Substitution by substitution at a nanobody interface

The starting design is a 124-residue nanobody that rests on its target mainly through its CDR3 loop, with CDR1 and CDR2 touching the edges. The target is a type I restriction modification DNA specificity domain-containing protein from Cytophagales, possibly just one domain of it. All structures and binding changes here are computed predictions, unconfirmed by measurement.

Target sequence: MKIQPSYLKSVLLALFSGYSFRGKVQDDPQGDTVVIQMKDLENNYTEIGSALTRVDSTSISSKHHLQKGDVLFISKGANNFALVYDLNFPRAVAASAFFVLRPDPAKILPGYLAWYLNQKPVQQYLVDNRAGTYIPNVNKTALLGIEIRLPEKNIQEKIVKVDILRKREYLLIHRLLEKREQLISNKLLNIIN

Starting nanobody, numbered sequentially along the chain: QVQLVESGGGLVQPGGSLRLSCAASGFTLSTYTDGWFRQDPGKEREFVAALRSSDGSTAYADSVKGRFTISRDNAKNTLYLQMNNPKPEDTAVYYCARADFDDDDNSADNFQYWGQGTQVTVSS

Predicted structure:
Amino acid sequence: MKIQPSYLKSVLLALFSGYSFRGKVQDDPQGDTVVIQMKDLENNYTEIGSALTRVDSTSISSKHHLQKGDVLFISKGANNFALVYDLNFPRAVAASAFFVLRPDPAKILPGYLAWYLNQKPVQQYLVDNRAGTYIPNVNKTALLGIEIRLPEKNIQEKIVKVDILRKREYLLIHRLLEKREQLISNKLLNIIN
Amino acid sequence: QVQLVESGGGLVQPGGSLRLSCAASGFTLSTYTDGWFRQDPGKEREFVAALRSSDGSTAYADSVKGRFTISRDNAKNTLYLQMNNPKPEDTAVYYCARADFDDDDNSADNFQYWGQGTQVTVSS
Repeated sequence: MKIQPSYLKSVLLALFSGYSFRGKVQDDPQGDTVVIQMKDLENNYTEIGSALTRVDSTSISSKHHLQKGDVLFISKGANNFALVYDLNFPRAVAASAFFVLRPDPAKILPGYLAWYLNQKPVQQYLVDNRAGTYIPNVNKTALLGIEIRLPEKNIQEKIVKVDILRKREYLLIHRLLEKREQLISNKLLNIIN
Repeated sequence: QVQLVESGGGLVQPGGSLRLSCAASGFTLSTYTDGWFRQDPGKEREFVAALRSSDGSTAYADSVKGRFTISRDNAKNTLYLQMNNPKPEDTAVYYCARADFDDDDNSADNFQYWGQGTQVTVSS
């Protein structure tokens, strides 16, 4: 199927940088706002972990607040992946290592956008268009240069469902391999004891 | 097809005033950030002022606060920089710029579209 490409900006309601904290983000257990940082990403950047830092929101503009269905894009470092923010915190912000892409629900599913950004054609484009020579970064201009193939919503839904099942299968296989390694190691150690 | 064209640069005396204009055409997004930057020879572009389309909020570099004012005439699709009480250190090439979407990142990397620049010289 040949689908005419669209520019990424045409399917977004918003695109903004994550919030820049001065210095290290200090955990405030009484904080009303959850912060998503690079260290919080698990399972090869596919999930947000549960031990999240909290801060007080009084100095953070509401324009940085995440919404369910936002796509977080890792702009800094060698791993420029995307994931869907799908958590139920009253207030959450992403740190400055991320861009926040807010998809237009009339045009594109968040899961499809994240999946597409992670595919080889986009990832090769990003490698070719990174800014900086010392620490590679994807800037806003490079991100906005991405073209996206936009099939009908029902095809997007099928792709998202397969991608979810692929991720679940990966986690199960990884867990099986870990258990098998433990079993073999324990059996071999028992031979010498 | 998108275009930003500056005008209004020139020679101005210290303590005088000058207004720069930037005509915008061909843009389709309804949310954006407009900005003014300036550049000395051999240096990086320096942020001067920004104006957000969504709420009309502004930001200024500390060096120009209280002296420069950014504004826009939506009917003329024209961005302005009013430069009051200019100083010799304000001498530079001034660029207008536009970023797709509203964002509070005032770094030059956030802006995708740039004019060709207009020279402002403040006599010493």

In CDR3, Phe101 lies against the target's Lys9, Leu144 and the stretch from Leu12 to Leu15. Around it, the binder's Asp100 pairs with Lys9, Asp103 hydrogen-bonds to Ser17, Asp104 engages Lys63 and His64, and Gln112 hydrogen-bonds to Thr141. CDR1's Leu29 touches Lys9, and CDR2's Arg52 sits beside Lys63. Each candidate modifies the running best, initially this design.

After Leu29→Phe in CDR1 and Ala99→Arg in CDR3, the binder is predicted to lose much affinity. No reliable pose emerges. Leu29 rested on the target's Lys9 and Ala99 grazed Lys140, so added bulk or positive charge beside these lysines may be responsible.

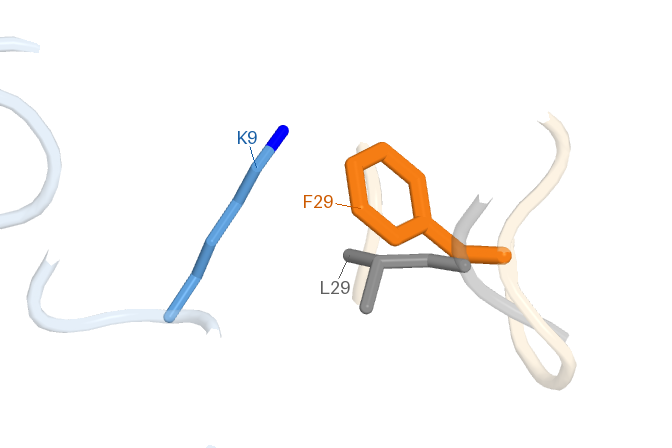
Leu29→Phe near target Lys9, overlaid on the earlier pose, with the old side chain gray, the new orange and target residues blue. Here and below, any dashes link polar atoms that lie close in one sampled model; the discussion ignores those that don't recur across predictions.

Asp100→Glu with Gln112→Asp, both in CDR3, greatly weakens predicted binding. The complex cannot be placed with confidence. Glutamate keeps the charge that paired with the target's Lys9, whereas aspartate shortens a side chain that reached Lys140, Thr141 and Leu144, arguably the harsher change.

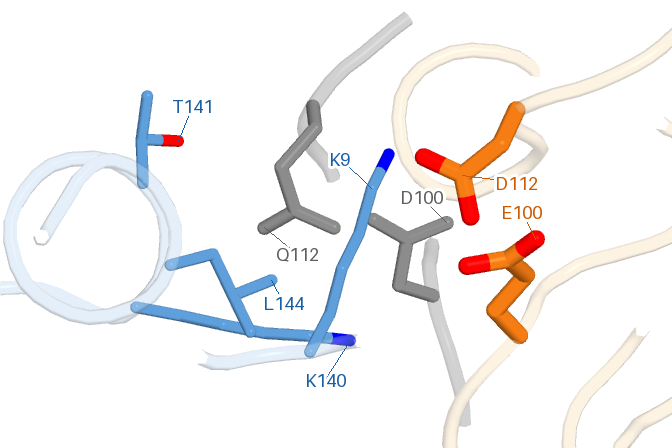
Asp100→Glu and Gln112→Asp with target Lys9, Lys140, Thr141 and Leu144.

As a result of Leu29→Phe and Asp103→Lys, computed affinity drops sharply. Asp103 packed on the target's Phe16 and hydrogen-bonded to Ser17, including its backbone. Lysine cannot accept those bonds, a plausible cause, though the pose is uncertain and Phe29 is also suspect.

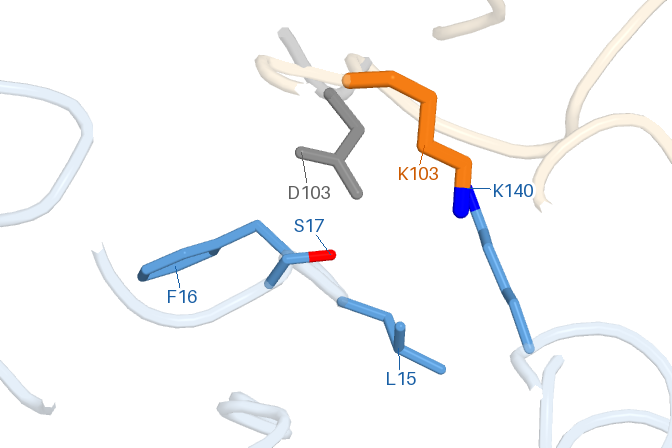
Asp103→Lys overlaid on the earlier pose, with target Leu15, Phe16, Ser17 and Lys140.

Leu29→Met together with CDR3's Asp109→Tyr strongly disfavors binding in the prediction. No dependable pose results. Methionine is a modest change beside the target's Lys9, and Asp109 only brushed Thr141, so the contacts offer little explanation.

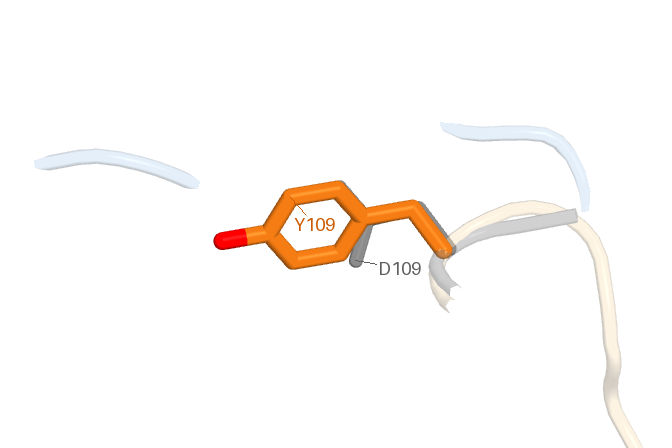
Asp109→Tyr overlaid on the earlier pose, with no target residue close enough to draw.

After Phe101→Lys and Asp103→Pro, the expected loss in affinity is large. The binder finds no convincing placement. A charge replaces the ring that covered the target's leucine-rich patch, and proline removes the side-chain bonding to Ser17; either could be enough.

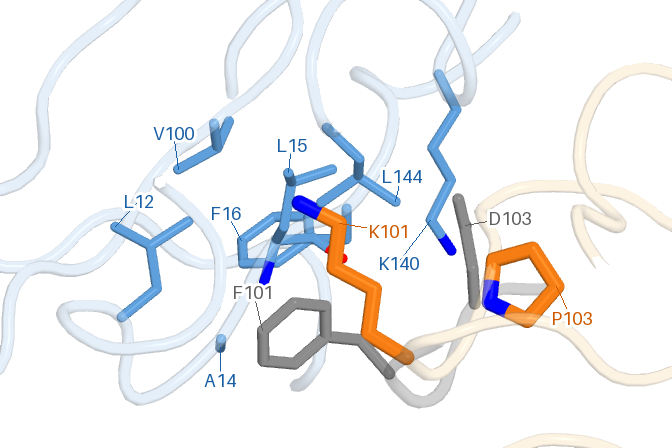
Phe101→Lys and Asp103→Pro overlaid on the earlier pose, with target residues including Leu12, Leu15, Phe16 and Leu144.

Asp100→Thr with Phe101→Asp weakens modelled binding severely. Again the pose is unresolved. Threonine cannot keep the salt bridge to the target's Lys9, and aspartate is probably a poor partner for the nonpolar surface under Phe101.

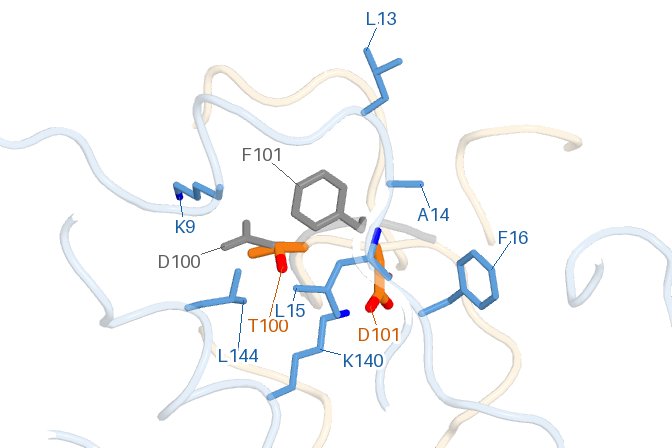
Asp100→Thr and Phe101→Asp overlaid on the earlier pose, with target residues including Lys9, Leu13, Leu15 and Leu144.

As a result of Asp100→Glu and Asp105→Asn in CDR3, predicted affinity increases. Glu100 keeps the Lys9 salt bridge, the backbone bond to Lys140 and the Leu144 contact, and its longer chain also packs on Lys9. Asn105 hydrogen-bonds and packs against the target's Ser17, which Asp105 hardly reached. Elsewhere, the binder's Asp55 gains a salt bridge to Lys63, while Asn110 and Tyr113 lose their bonds to Lys140 and Lys9.

The credit cannot be divided, but Glu100 is evidently tolerated, which casts suspicion on Asp112 in the earlier pairing. Both substitutions enter the running best.

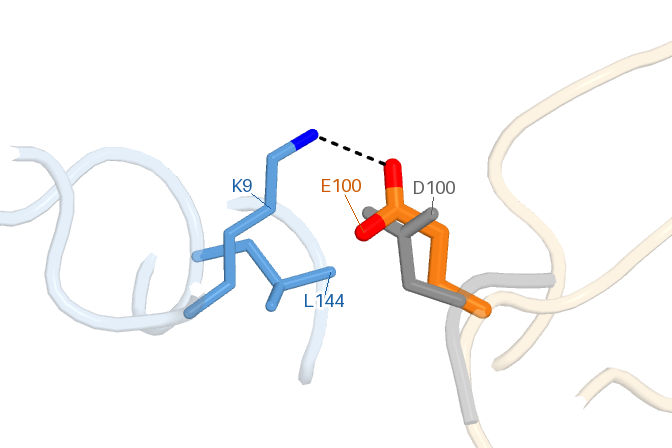
Asp100→Glu with target Lys9 and Leu144.

Asp104→Ala with Asp109→Gly in CDR3 heavily disfavors predicted binding. Ala104 loses the hydrogen bond to the target's His64, while position 109 stays marginal near Asn139, Lys140 and Thr141. The missing bond is the visible cost, though shedding two negative charges or loosening the loop may contribute.

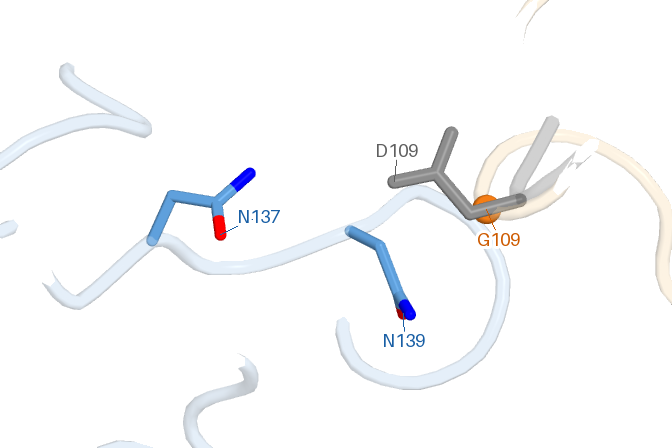
Asp109→Gly with target Asn137 and Asn139.

After Leu29→Ser and Arg52→Thr, the binder is expected to gain affinity over the running best. Leu29 no longer had a steady contact, whereas serine hydrogen-bonds to the target's Lys9. Thr52 only skims Lys63, removing a positive charge that likely repelled it. Phe101 picks up Leu13 and lets go of Leu144. Either substitution could explain the gain, and both are carried forward.

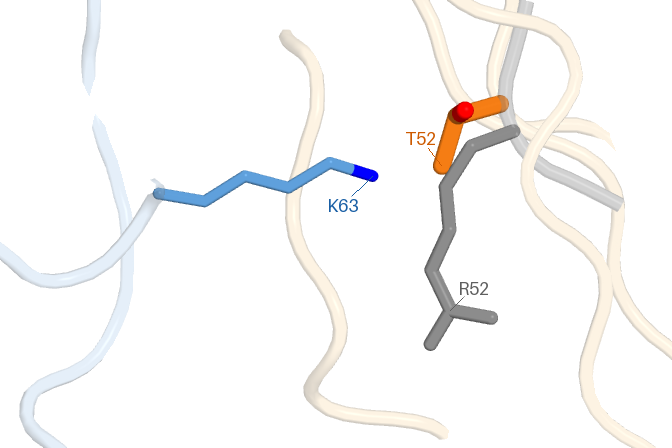
Arg52→Thr with target Lys63.

Ser29→Asn with Phe101→Asn greatly weakens computed binding. No trustworthy pose remains. Asparagine might still bond to the target's Lys9 from position 29, but at 101 it is small and polar, so lost cover over Leu12 to Leu15 seems the likelier cause.

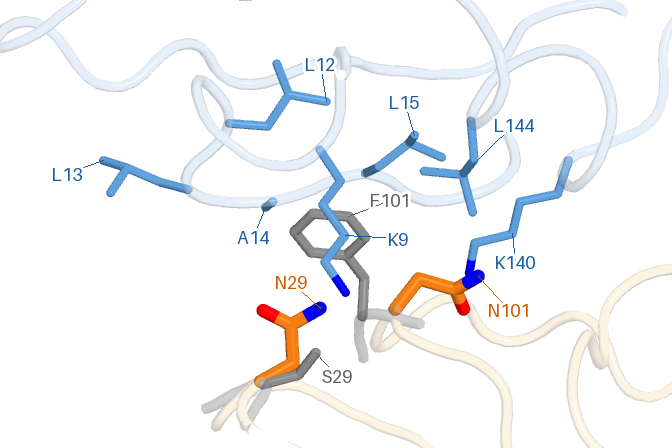
Ser29→Asn and Phe101→Asn overlaid on the earlier pose, with target residues including Lys9, Leu12, Leu13 and Leu15.

As a result of Thr52→Lys and Asp104→Gly, modelled affinity falls steeply. Lys52 puts a positive charge back beside the target's Lys63, and Gly104 gives up His64. The binder's Asp55 and Ser57 both lose their bonds to Lys63, and Asp103 loses its bond to the Ser17 backbone, suggesting that this whole flank loosens.

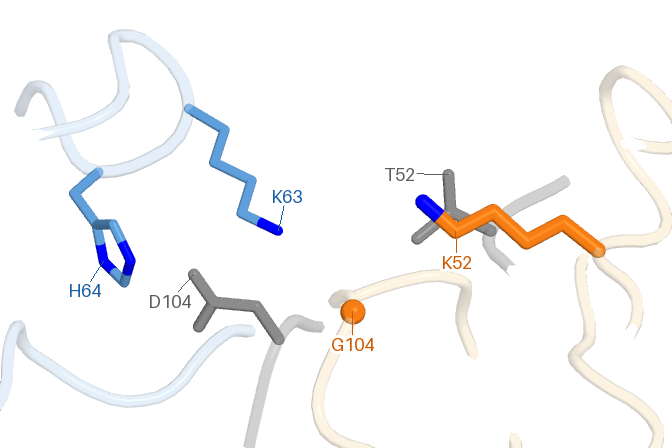
Thr52→Lys and Asp104→Gly with target Lys63 and His64.

Ser57→Arg in CDR2 with Asn105→Tyr in CDR3 strongly disfavors binding, as computed. Arginine trades a hydrogen bond to the target's Lys63 for likely repulsion, and the Asp55 salt bridge disappears. Tyr105 fails to hold Ser17, and Asp104 stops packing on His64. Phe101 regains Leu144, apparently too little to compensate.

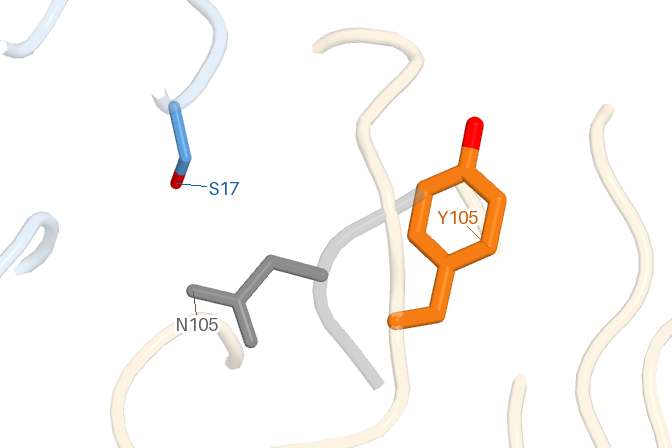
Asn105→Tyr with target Ser17.

After Thr52→Trp and Gln112→Lys, the binder shows a large predicted loss in affinity. Its placement becomes uncertain. Tryptophan may crowd the target's Lys63, while lysine brings positive charge near Lys140 in place of the amide that bonded to Thr141.

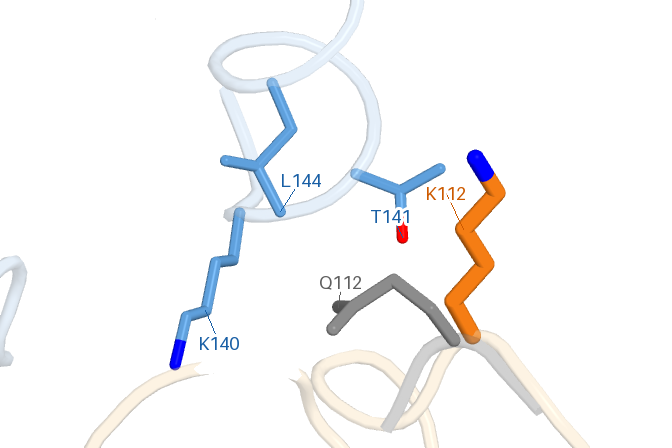
Gln112→Lys overlaid on the earlier pose, with target Lys140, Thr141 and Leu144.

Ser29→Gly with Asp103→Lys sharply weakens expected binding. No pose is well supported. Glycine lacks the hydroxyl that met the target's Lys9. Asp103 by now forms a salt bridge with Lys140 as well as holding Ser17, so reversing its charge probably turns attraction into repulsion.

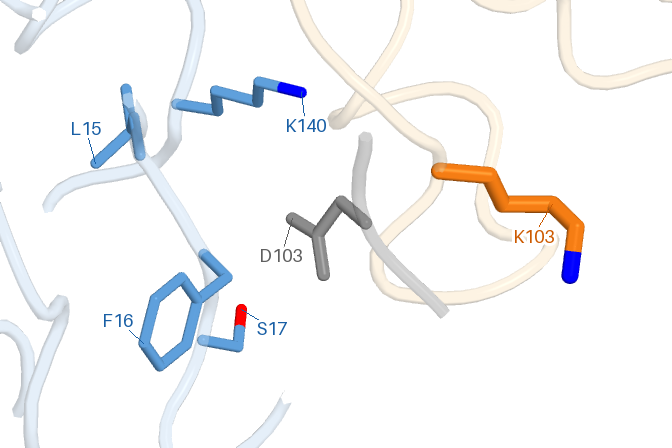
Asp103→Lys with target Leu15, Phe16, Ser17 and Lys140.

As a result of Asn110→Phe and Gln112→Asp in CDR3, predicted affinity decreases greatly. Phe110 packs on the target's Phe99, which asparagine only grazed, and Asp112 forms a salt bridge with Lys140. But position 112 abandons Thr141 and Leu144, Asp103 loses its own Lys140 bridge, and Glu100 stops packing on Lys9. The new contacts seem to cost more than they supply.

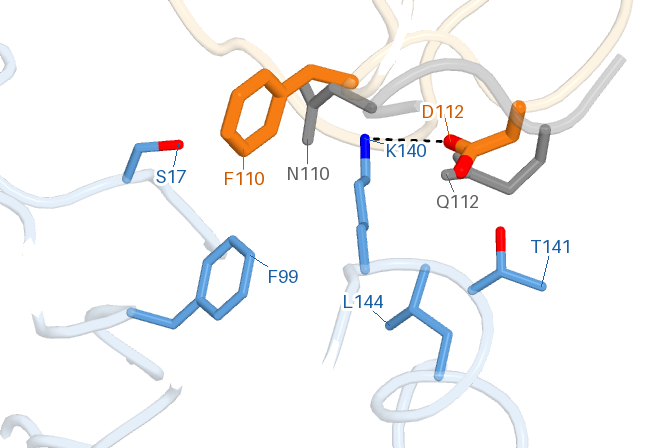
Asn110→Phe and Gln112→Asp with target Ser17, Phe99, Lys140, Thr141 and Leu144.

Asp102→Glu with Asp104→Pro in CDR3 disfavors modelled binding, though less severely. Glu102, like the aspartate, only brushes the target's Leu15 and Phe16. Pro104 packs on Lys63 and His64 but loses the His64 hydrogen bond, while Glu100 loses its Lys9 packing and Phe101 recovers Leu144. Proline's packing may partly offset the missing bond.

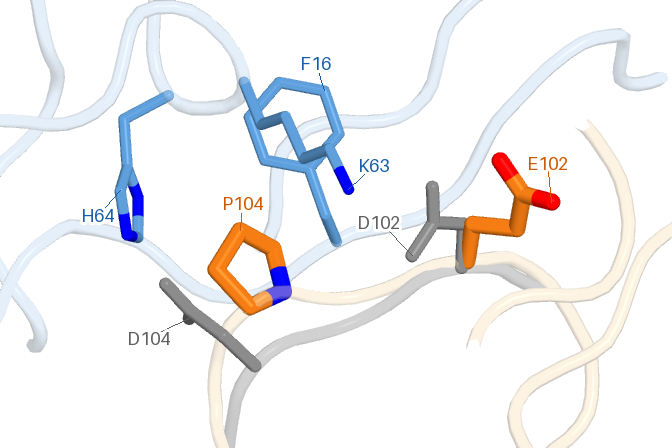
Asp102→Glu and Asp104→Pro with target Phe16, Lys63 and His64.

The overall best carries Leu29→Ser, Arg52→Thr, Asp100→Glu and Asp105→Asn. It is predicted to bind far better than the start, with a confidently modelled interface.

Final sequence: QVQLVESGGGLVQPGGSLRLSCAASGFTSSTYTDGWFRQDPGKEREFVAALTSSDGSTAYADSVKGRFTISRDNAKNTLYLQMNNPKPEDTAVYYCARAEFDDDNNSADNFQYWGQGTQVTVSS

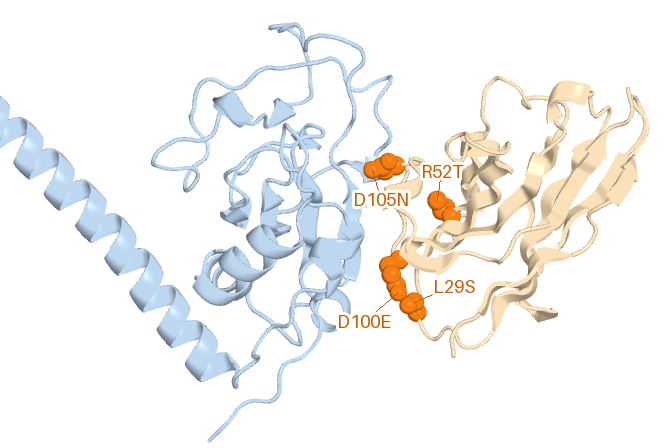
The final complex, target pale blue and binder pale orange, with side chains that differ from the start as orange spheres.

Because the substitutions came in pairs, what this target wants at any one position remains an inference. The predictions favor a large nonpolar side chain at binder position 101, where phenylalanine covers the target's Leu12 to Leu15. Around it they favor acids: Glu100 for Lys9, Asp103 for Ser17 and Lys140, Asp104 for His64, and Asp55 for Lys63. Neutral polar residues complete the interface, with Ser29 at Lys9, Ser57 and a compact Thr52 at Lys63, Asn105 at Ser17, and Gln112 reaching Thr141 and Leu144.

The predictions argue against positive charge near the target's lysines, particularly at binder positions 52, 57, 103 and 112. They also discourage polar or charged replacements for Phe101, bulky residues at 29, 52 and 105, and giving up the hydrogen bonds at 104 or 112, even for a new salt bridge.